Mutations in an antibody Fv directed at a DinB-like protein

A lysine at the start of a glycine-rich stretch of loop marked the site on the target, a DinB-like domain-containing protein from Chloroflexota. Hydrophobic and acidic residues lay around it. All structures were modelled, and the binding outcomes were predictions drawn from them rather than measurements.

Target: MDALGFMKQTLDFIHRGFRGAPEGLSDHQLHFVPEGQSHSVAWCMWHAARIEDLFFQQIFQGKPAEWETGGWAAKTGLPEKGFGTGQTTEDAAALRIASLEQFREYQARVAELSVAFLESASKEDLEREVKLGERTEKLGESINLHLVIHLNGHRGEVNLLRGMMGFDPVLLNQGG

Starting Fv: VH: QVQLVQSGAEVKKPGASVKVSCKASGYDFDWFEMHWVRQAPGQGLEWMGEILPLIGYTNYNEKFKSRVTMTRDTSTSTVYMELSSLRSEDTAVYYCARDKGDGALGLWGQGTTVTVSS VL: DIQMTQSPSSLSASVGDRVTITCRASQGIFEFLAWYQQKPGKAPKLLIYSASRLHTGVPSRFSGSGSGTDFTFTISSLQPEDIATYYCQQYATTPSTFGQGTKLEIK

Co-folded model of the target and the binder:
């Protein structure tokens, strides 16, 4: 399995985890924040999708985010701006998804676009440089750090939150 | 200390351009949009546009889109707003303001007065 | 673009009075509404965001409420230092827009 194949497989697993994150949760449970914490399942879902959209559309391709082009802020009742990075603990704890159904559509669209990008990429593309502020990273390293490692960490937070509320973790992939 | 410090007052003739700077310190510059808001004498606040410093992505108010350019220099944590083809109606105080991360403007520069007179 | 209409455009009140300013959006903006205070010659200062959340360091006599299209800003007990012009701002959609302002004076 080459690096692209590994990235596609790993990202698919992460996408399934976030797609399953709200399963069985009421609206109150979706937005539950444990005492002394700041991340809800809703926050993790929102943050993960917004970061994936930013990287795969704007940073890697110079395209507008799907968030903007699809008008998803208005559809979901979420802020038009912001990604969660640098948020205060109070603001993170207060984040609410007004329409889960619309948000799941956004989430699915982001996943589709990310997979399409990876399917069109070559091994040579992984060595291409991308810019984050002052820093320069190789595309493959950027995917690994900001999409694989980072988002999988938030998937772990989702499963911890679900467990605290008495729900099963989102299952590890055995197929569809 | 978290702050935004803007360049000094400008006096311009009609048809000229002005470029105002806004230097940020004390926070993670790249990840928060910087907005520009102007206020004509005795008038309210008018949103001009924004820039995300991480990638330089801009959104402009359509009213200004043909005349405004916003840029940033990540190495100096500075954003710039340039307004061209100045008219007397562009006489105003120009503010930079940092987005909280949701669209509300939690931190404001001191303002830069631009006077356009014939 | 979303138009923001403030009422009243000006008012006078006595120290200790309860002051209420309203803001109406031309279409639904959920809770993405902020309130700003601007004193003469100064930059605006954020007081309230997300319709009802107090910004850090803002005195508790300031409050906000509302969702959708109709929003209210309240000073529970007016103080001499509250002389200012107050603005609402919607940040639900680009372009962000402000109300025309409410000038508050003390009798």
């Amino acid at each position: 399995m080459d690096a692209l194949g590994f990235m596609k497989q790993t990202l698919d697993f992460i996408h399934r985890g976030f797609r399953g994150a709200p399963e069985g949760l009421s609206d109150h449970q979706l937005h539950f924040v444990p005492e002394g914490q700041s991340h809800s399942v809703a926050w993790c879902m929102w943050h993960a999708a917004r970061i994936e959209d930013l990287f795969f559309q704007q940073i890697f391709q110079g395209k507008p985010a799907e968030w903007e082009t699809g008008g998803w802020a208005a559809k979901t009742g979420l802020p038009e701006k912001g990604f969660g990075t640098g948020q205060t603990t109070e603001d993170a704890a207060a984040l609410r998804i007004a329409s889960l159904e619309q948000f799941r559509e956004y989430q699915a669209r982001v996943a589709e676009l990310s997979v399409a990008f990876l399917e069109s990429a070559s091994k040579e593309d992984l060595e291409r440089e991308v810019k984050l502020g002052e820093r320069t990273e190789k595309l493959g390293e950027s995917i690994n750090l900001h999409l694989v490692i980072h988002l999988n960490g938030h998937r772990g937070e989702v499963n911890l939150l679900r467990g605290m509320m008495g729900f099963d973790p989102v299952l590890l992939n055995q197929g569809g | 200390q978290v702050q935004l410090v803007q360049s000094g007052a400008e006096v311009k003739k009609p048809g000229a351009s002005v470029k105002v700077s806004c230097k940020a310190s004390g926070y993670d510059f790249d990840w928060f949009e910087m907005h520009w808001v102007r206020q004509a004498p005795g008038q309210g606040l008018e949103w001009m546009g924004e820039i995300l410093p991480l990638i330089g992505y801009t959104n402009y108010n359509e009213k200004f889109k043909s005349r405004v350019t916003m840029t940033r220099d990540t190495s100096t944590s500075t954003v710039y707003m340039e307004l061209s083809s100045l008219r007397s109606e562009d006489t105003a105080v120009y503010y930079c303001a940092r987005d909280k991360g949701d669209g509300a403007l939690g931190l404001w520069g001191q303002g830069t007065t631009v006077t356009v007179s014939s | 673009d979303i138009q923001m209409t403030q009422s009243p455009s000006s008012l006078s009140a006595s120290v200790g009075d309860r002051v209420t300013i309203t803001c109406r959006a031309s279409q639904g903006i959920f809770e993405f509404l902020a309130w700003y205070q601007q004193k003469p010659g100064k930059a605006p200062k954020l007081l309230i965001y997300s319709a009802s959340r107090l910004h850090t360091g803002v005195p508790s006599r300031f409050s906000g409420s509302g969702s959708g299209t109709d929003f209210t800003f309240t000073i529970s007990s007016l103080q001499p230092e509250d002389i200012a012009t107050y603005y609402c701002q919607q940040y639900a959609t680009t372009p962000s827009t402000f109300g025309q302002g409410t000038k508050l004076e003390i009798k």

Residues were numbered sequentially along each chain, and binder residues are labelled heavy or light.

(1) The variant with heavy E33Y and T58P was predicted to keep roughly the strength of the running best, the starting design, and was set aside. Heavy 33 still packed against target K81, and heavy 58 made no steady contact either way. Light T93 gained a backbone hydrogen bond to target E80, perhaps offsetting heavy Y57's loss of target E68.

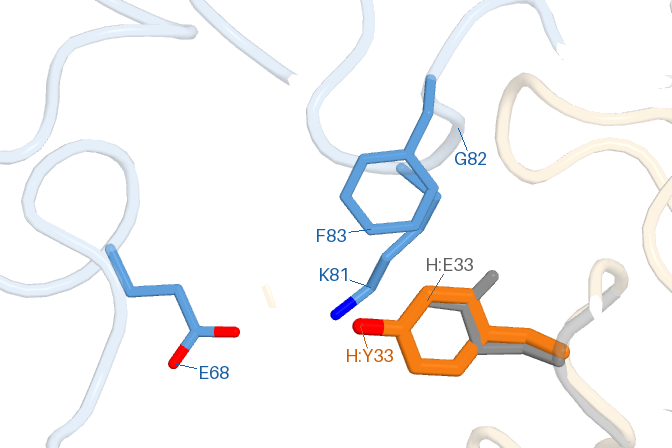
Heavy E33Y near target E68 and K81, with the old side chain gray, the new one orange and target residues blue. Throughout, dashed lines are the polar contacts of just the one model drawn; only those that persist from model to model count as bonds in the text.

(2) With heavy I55L and light R53V in place, predicted binding fell sharply, and no reliable complex emerged. Heavy I55 had rested against target Q58 and I59, while light R53 had formed salt bridges with target E90 and D91. Valine could not replace that charge, although the reshaped heavy side chain may also have contributed.

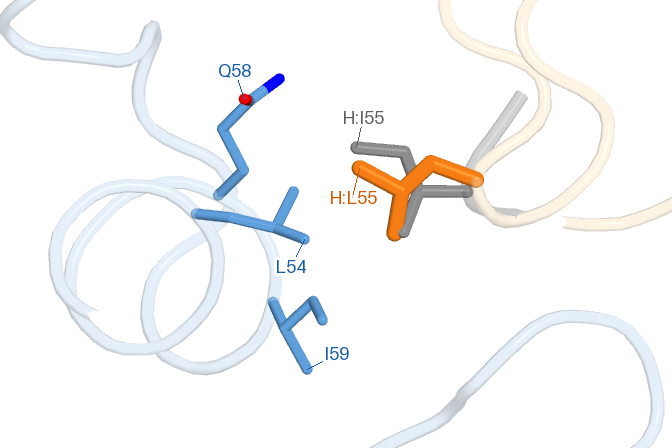
Heavy I55L beside target L54, Q58 and I59.

(3) Given heavy N59Y and light Y49K, the binder was expected to bind far less strongly, and its placement became uncertain. Heavy N59 had only grazed target E68 and K81, whereas light Y49 had hydrogen-bonded to target D91. Lysine might seem to suit an aspartate, but heavy K100 and light R53 already engaged it, so positive charges may have crowded together.

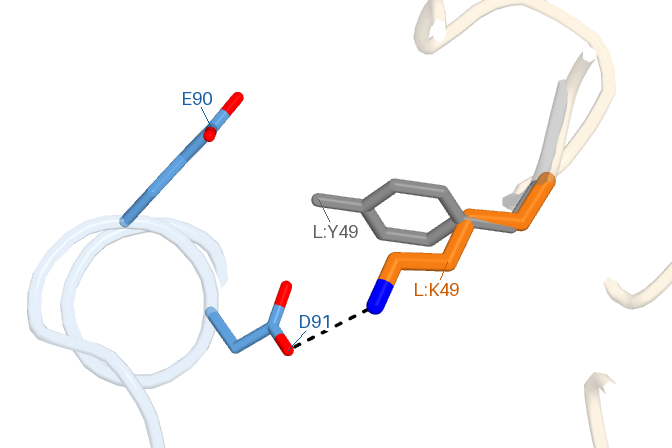
Light Y49K beside target E90 and D91.

(4) Heavy F32Y with Y57L was predicted to be much worse than the running best and gave no dependable pose. Heavy F32 had lain against target G86, and heavy Y57 had hydrogen-bonded to target E68. Leucine offered that carboxylate no polar partner, a plausible but unisolated cause.

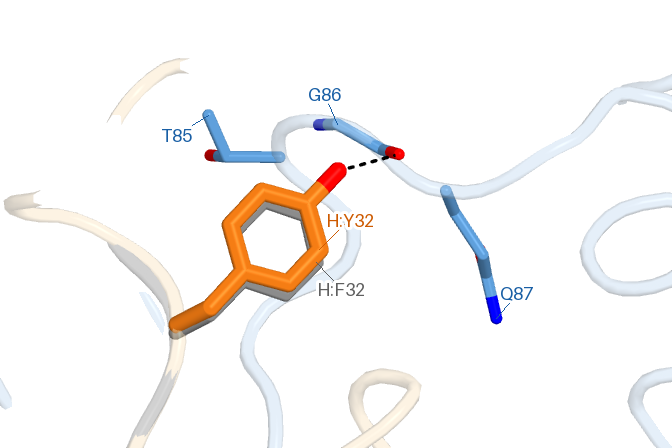
Heavy F32Y near target T85, G86 and Q87.

(5) The interaction made by the heavy Y57K variant gained predicted strength, and it became the running best. In CDR-H2, tyrosine's packing and hydrogen bond with target E68 gave way to a salt bridge. As the only mutation, it suggested that this helical glutamate preferred a positive partner.

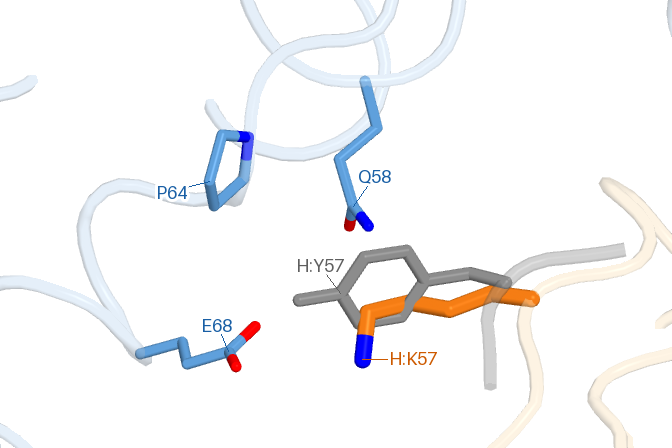
Heavy Y57K near target Q58, P64 and E68.

(6) With heavy G101D and light F32W in place, computed binding rose, and both were carried forward. In CDR-H3, glycine had offered only a backbone hydrogen bond to target G82. Aspartate hydrogen-bonded to target Q87 and the backbone of target F83 and G84, as suits a carboxylate facing loop amides. Light W32 kept target L78 and P79 but left G77. Heavy E33 gained a salt bridge to target K81, while light T94 released target E80. Neither mutation could be credited alone.

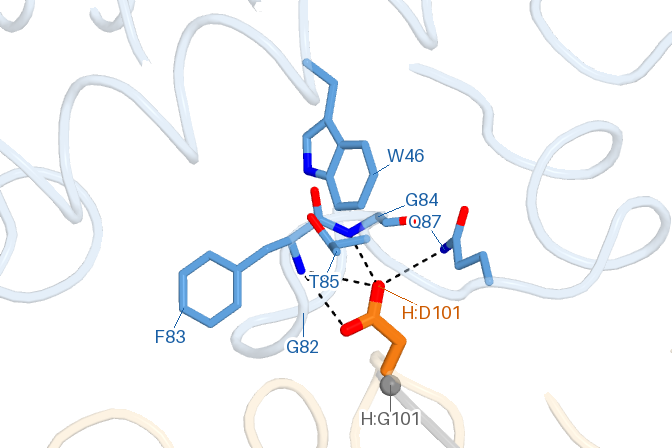
Heavy G101D near target G82, F83, G84 and Q87.

(7) Given heavy D102R and light F30G, Y49T and R53K, the binder was expected to bind far more weakly, with no trustworthy pose. The original residues had contacted target P79, G77, D91 and A94, respectively. Reversing a charge while removing aromatic rings probably disturbed too much, but no single cause could be identified.

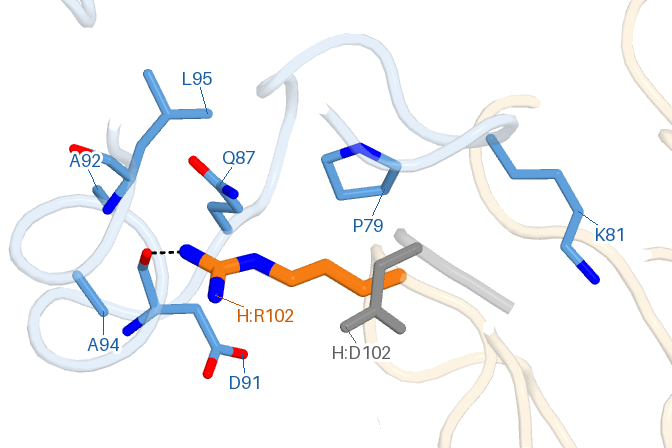
Heavy D102R near target P79, K81, Q87 and D91.

(8) Heavy F32L and E33Y, with light T93N and T94N, were predicted to improve on the running best and were all retained. Heavy L32 still met target G86. Heavy Y33 packed against target K81 without the former salt bridge, and light N94 hydrogen-bonded to that lysine, which threonine had only brushed. Light 93 made no steady contact. Heavy S75 gained a backbone hydrogen bond to target E134, but heavy I55 lost target Q58 and heavy D101 its bond to target Q87. These exchanges did not clearly explain the gain.

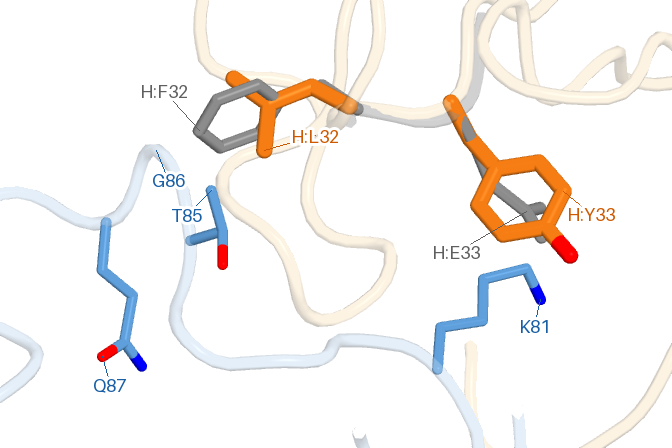
Heavy F32L and E33Y near target K81, T85 and G86.

(9) The variant with light E31K and P95T gained predicted strength and became the running best. Neither position steadily touched the target, before or after. However, light N93 gained a backbone hydrogen bond to target K81, light N94 switched from that lysine to target E68, and heavy I55 regained target Q58. The effect was probably indirect, perhaps through the shape of CDR-L3 or a charge better suited to an acidic target.

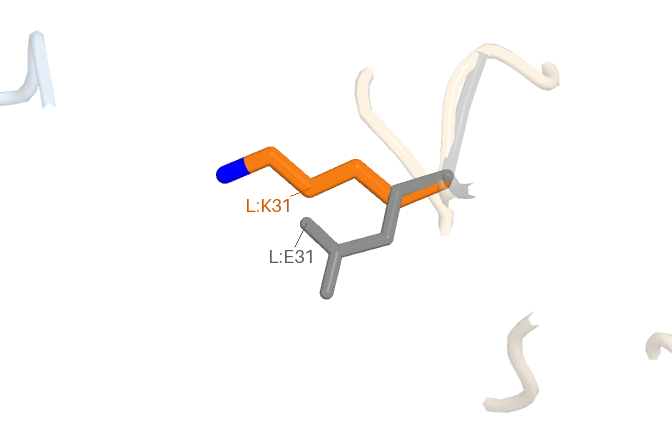
Light E31K, with no target residue close enough to be drawn.

(10) With heavy Y33G, L52K and L54M and light R53P in place, predicted binding fell steeply, and the complex could not be modelled confidently. The replaced residues had engaged target K81, F83, L132 and D91, respectively. Removing a ring, placing a charge against phenylalanine and abolishing a salt bridge were all plausible costs.

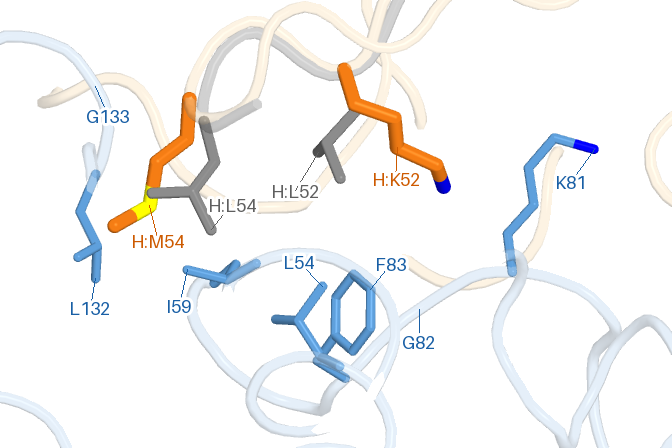
Heavy L54M and L52K, overlaid on the earlier design's pose, near target F83, L132 and G133.

(11) Given light Y49E, the binder was expected to bind about as strongly, and the running best stood. This framework position traded packing and a hydrogen bond with target D91 for a nearby like charge. Heavy D101 regained its bond to target Q87, while heavy T74 lost packing against target E134. Neighbouring positive residues may have softened the repulsion.

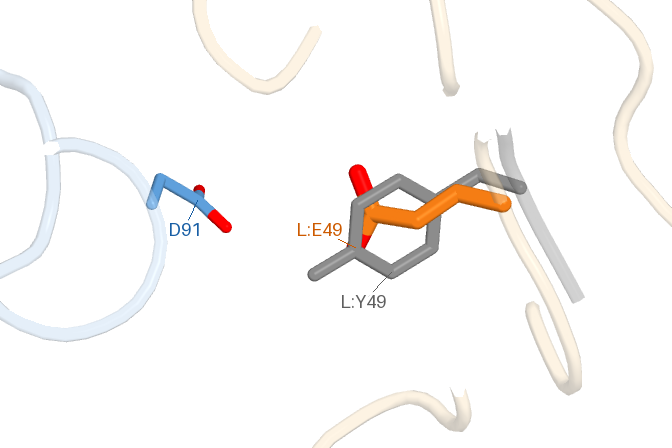
Light Y49E beside target D91.

(12) Heavy L54P with light R53Q was predicted to be worse than the running best. Proline kept the backbone hydrogen bond to target G133 but lost leucine's packing against target L132, and glutamine gave up the salt bridge to target D91. Heavy W31 also exchanged target I51 and F83 for L132. Either hydrophobic or electrostatic losses could have been responsible.

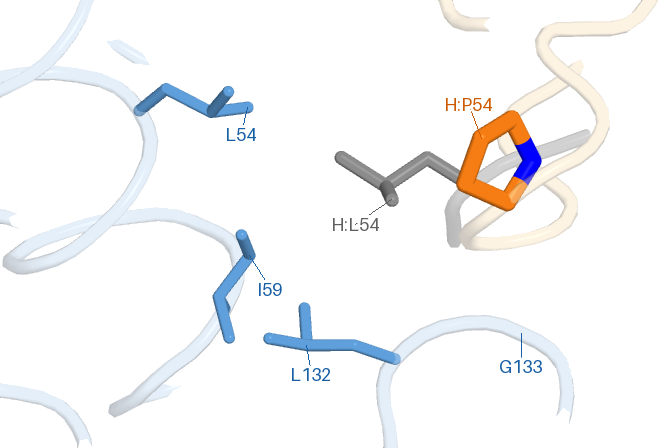
Heavy L54P near target L54, I59, L132 and G133.

(13) The variant with light W32S and Y49R lost much of its predicted strength and had no convincing pose. Serine was probably too small to cover target L78 and P79 as tryptophan had. Arginine replaced tyrosine's hydrogen bond to target D91 with another positive charge nearby, echoing round 3, though again not in isolation.

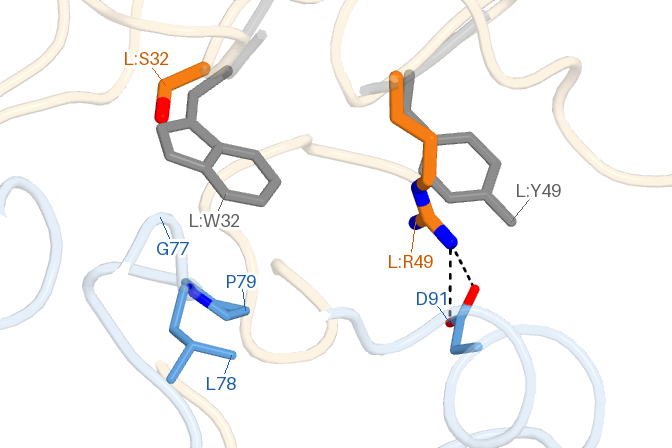
Light W32S and Y49R near target L78, P79 and D91.

(14) With heavy L32Y and E50F in place, computed binding fell. Heavy Y32 packed against target G86 and hydrogen-bonded to its backbone, where leucine by then made only slight contact. Heavy F50 still touched target K81 but could not form glutamate's salt bridge, and light N93 also lost its bond to that lysine. These losses apparently outweighed the new contact.

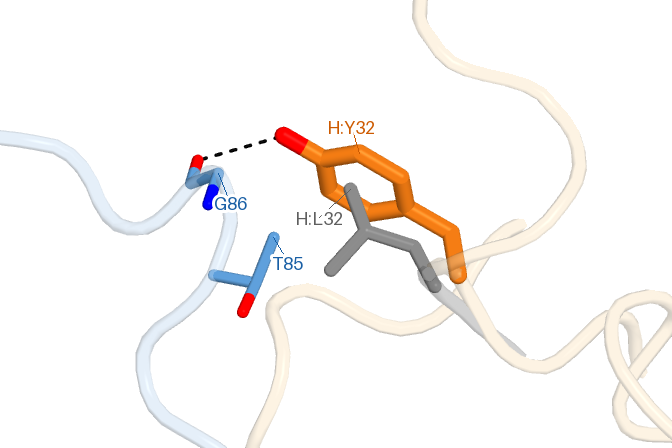
Heavy L32Y beside target T85 and G86.

(15) Given heavy L32G and L54F, the binder was expected to bind far less strongly. Glycine left target T85 and G86 untouched. Phenylalanine kept target L132 and G133 and reached F55 and I59, but heavy T74 lost target G133 and E134, and heavy I55 lost target Q58. The ring may have displaced its neighbours, or glycine may have loosened CDR-H1.

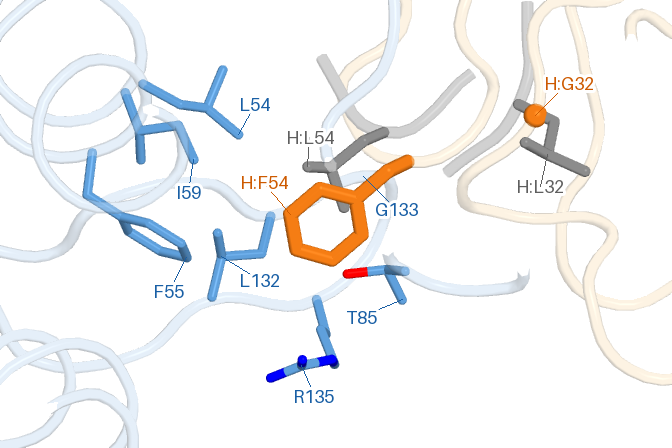
Heavy L54F and L32G near target F55, I59, T85 and L132.

(16) Heavy D101Y was predicted to be worse than the running best. Tyrosine kept the backbone bond to target G82, reached target W46, P79 and D91, and hydrogen-bonded to target Q87. However, it forfeited aspartate's bonds to the backbone of target F83 and G84, suggesting that these mattered more than broader packing.

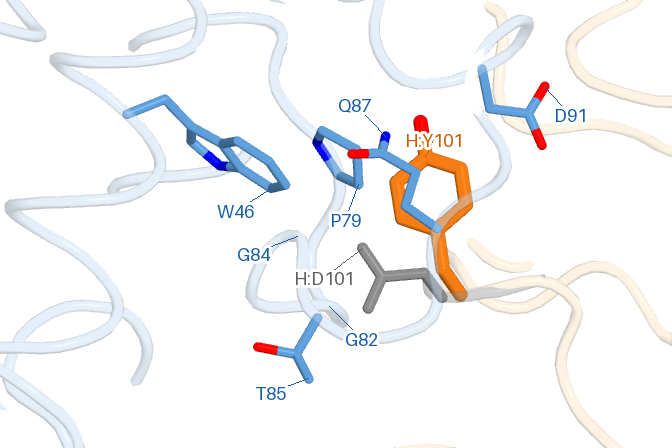
Heavy D101Y near target W46, P79, G84, Q87 and D91.

The best design came from round 9 and was predicted, with a confidently modelled interface, to bind far better than the start. It carried heavy F32L, E33Y, Y57K and G101D, and light E31K, F32W, T93N, T94N and P95T.

Final Fv: VH: QVQLVQSGAEVKKPGASVKVSCKASGYDFDWLYMHWVRQAPGQGLEWMGEILPLIGKTNYNEKFKSRVTMTRDTSTSTVYMELSSLRSEDTAVYYCARDKDDGALGLWGQGTTVTVSS VL: DIQMTQSPSSLSASVGDRVTITCRASQGIFKWLAWYQQKPGKAPKLLIYSASRLHTGVPSRFSGSGSGTDFTFTISSLQPEDIATYYCQQYANNTSTFGQGTKLEIK

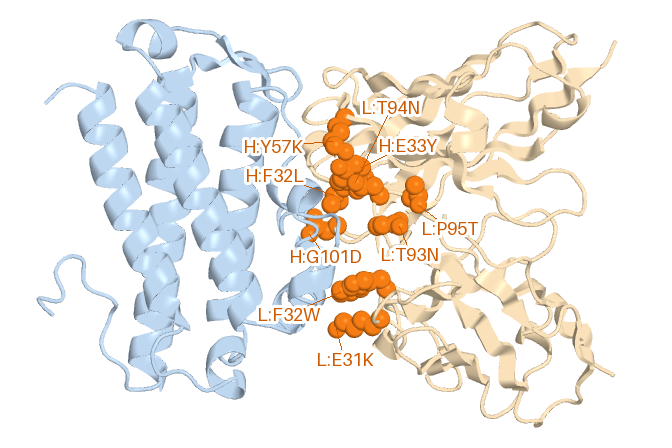
The final complex, with the target pale blue, the binder pale orange and side chains differing from the start as orange spheres.

The predictions most directly favored lysine at heavy 57, facing target E68, and aspartate at heavy 101, facing the backbone of target F83 and G84. Less directly, they favored an acid at heavy 50 for target K81, arginine at light 53 alongside heavy K100 for target D91, and an aromatic at light 32 over target L78 and P79. Heavy W31, L52, L54 and I55 supplied hydrophobic cover for target I51, L54, I59, F83 and L132. The predictions disfavored tyrosine at heavy 101 and, within combined mutations, a positive charge at light 49, removal of the salt bridges to target K81 from heavy 50 or D91 from light 53, and proline or phenylalanine at heavy 54.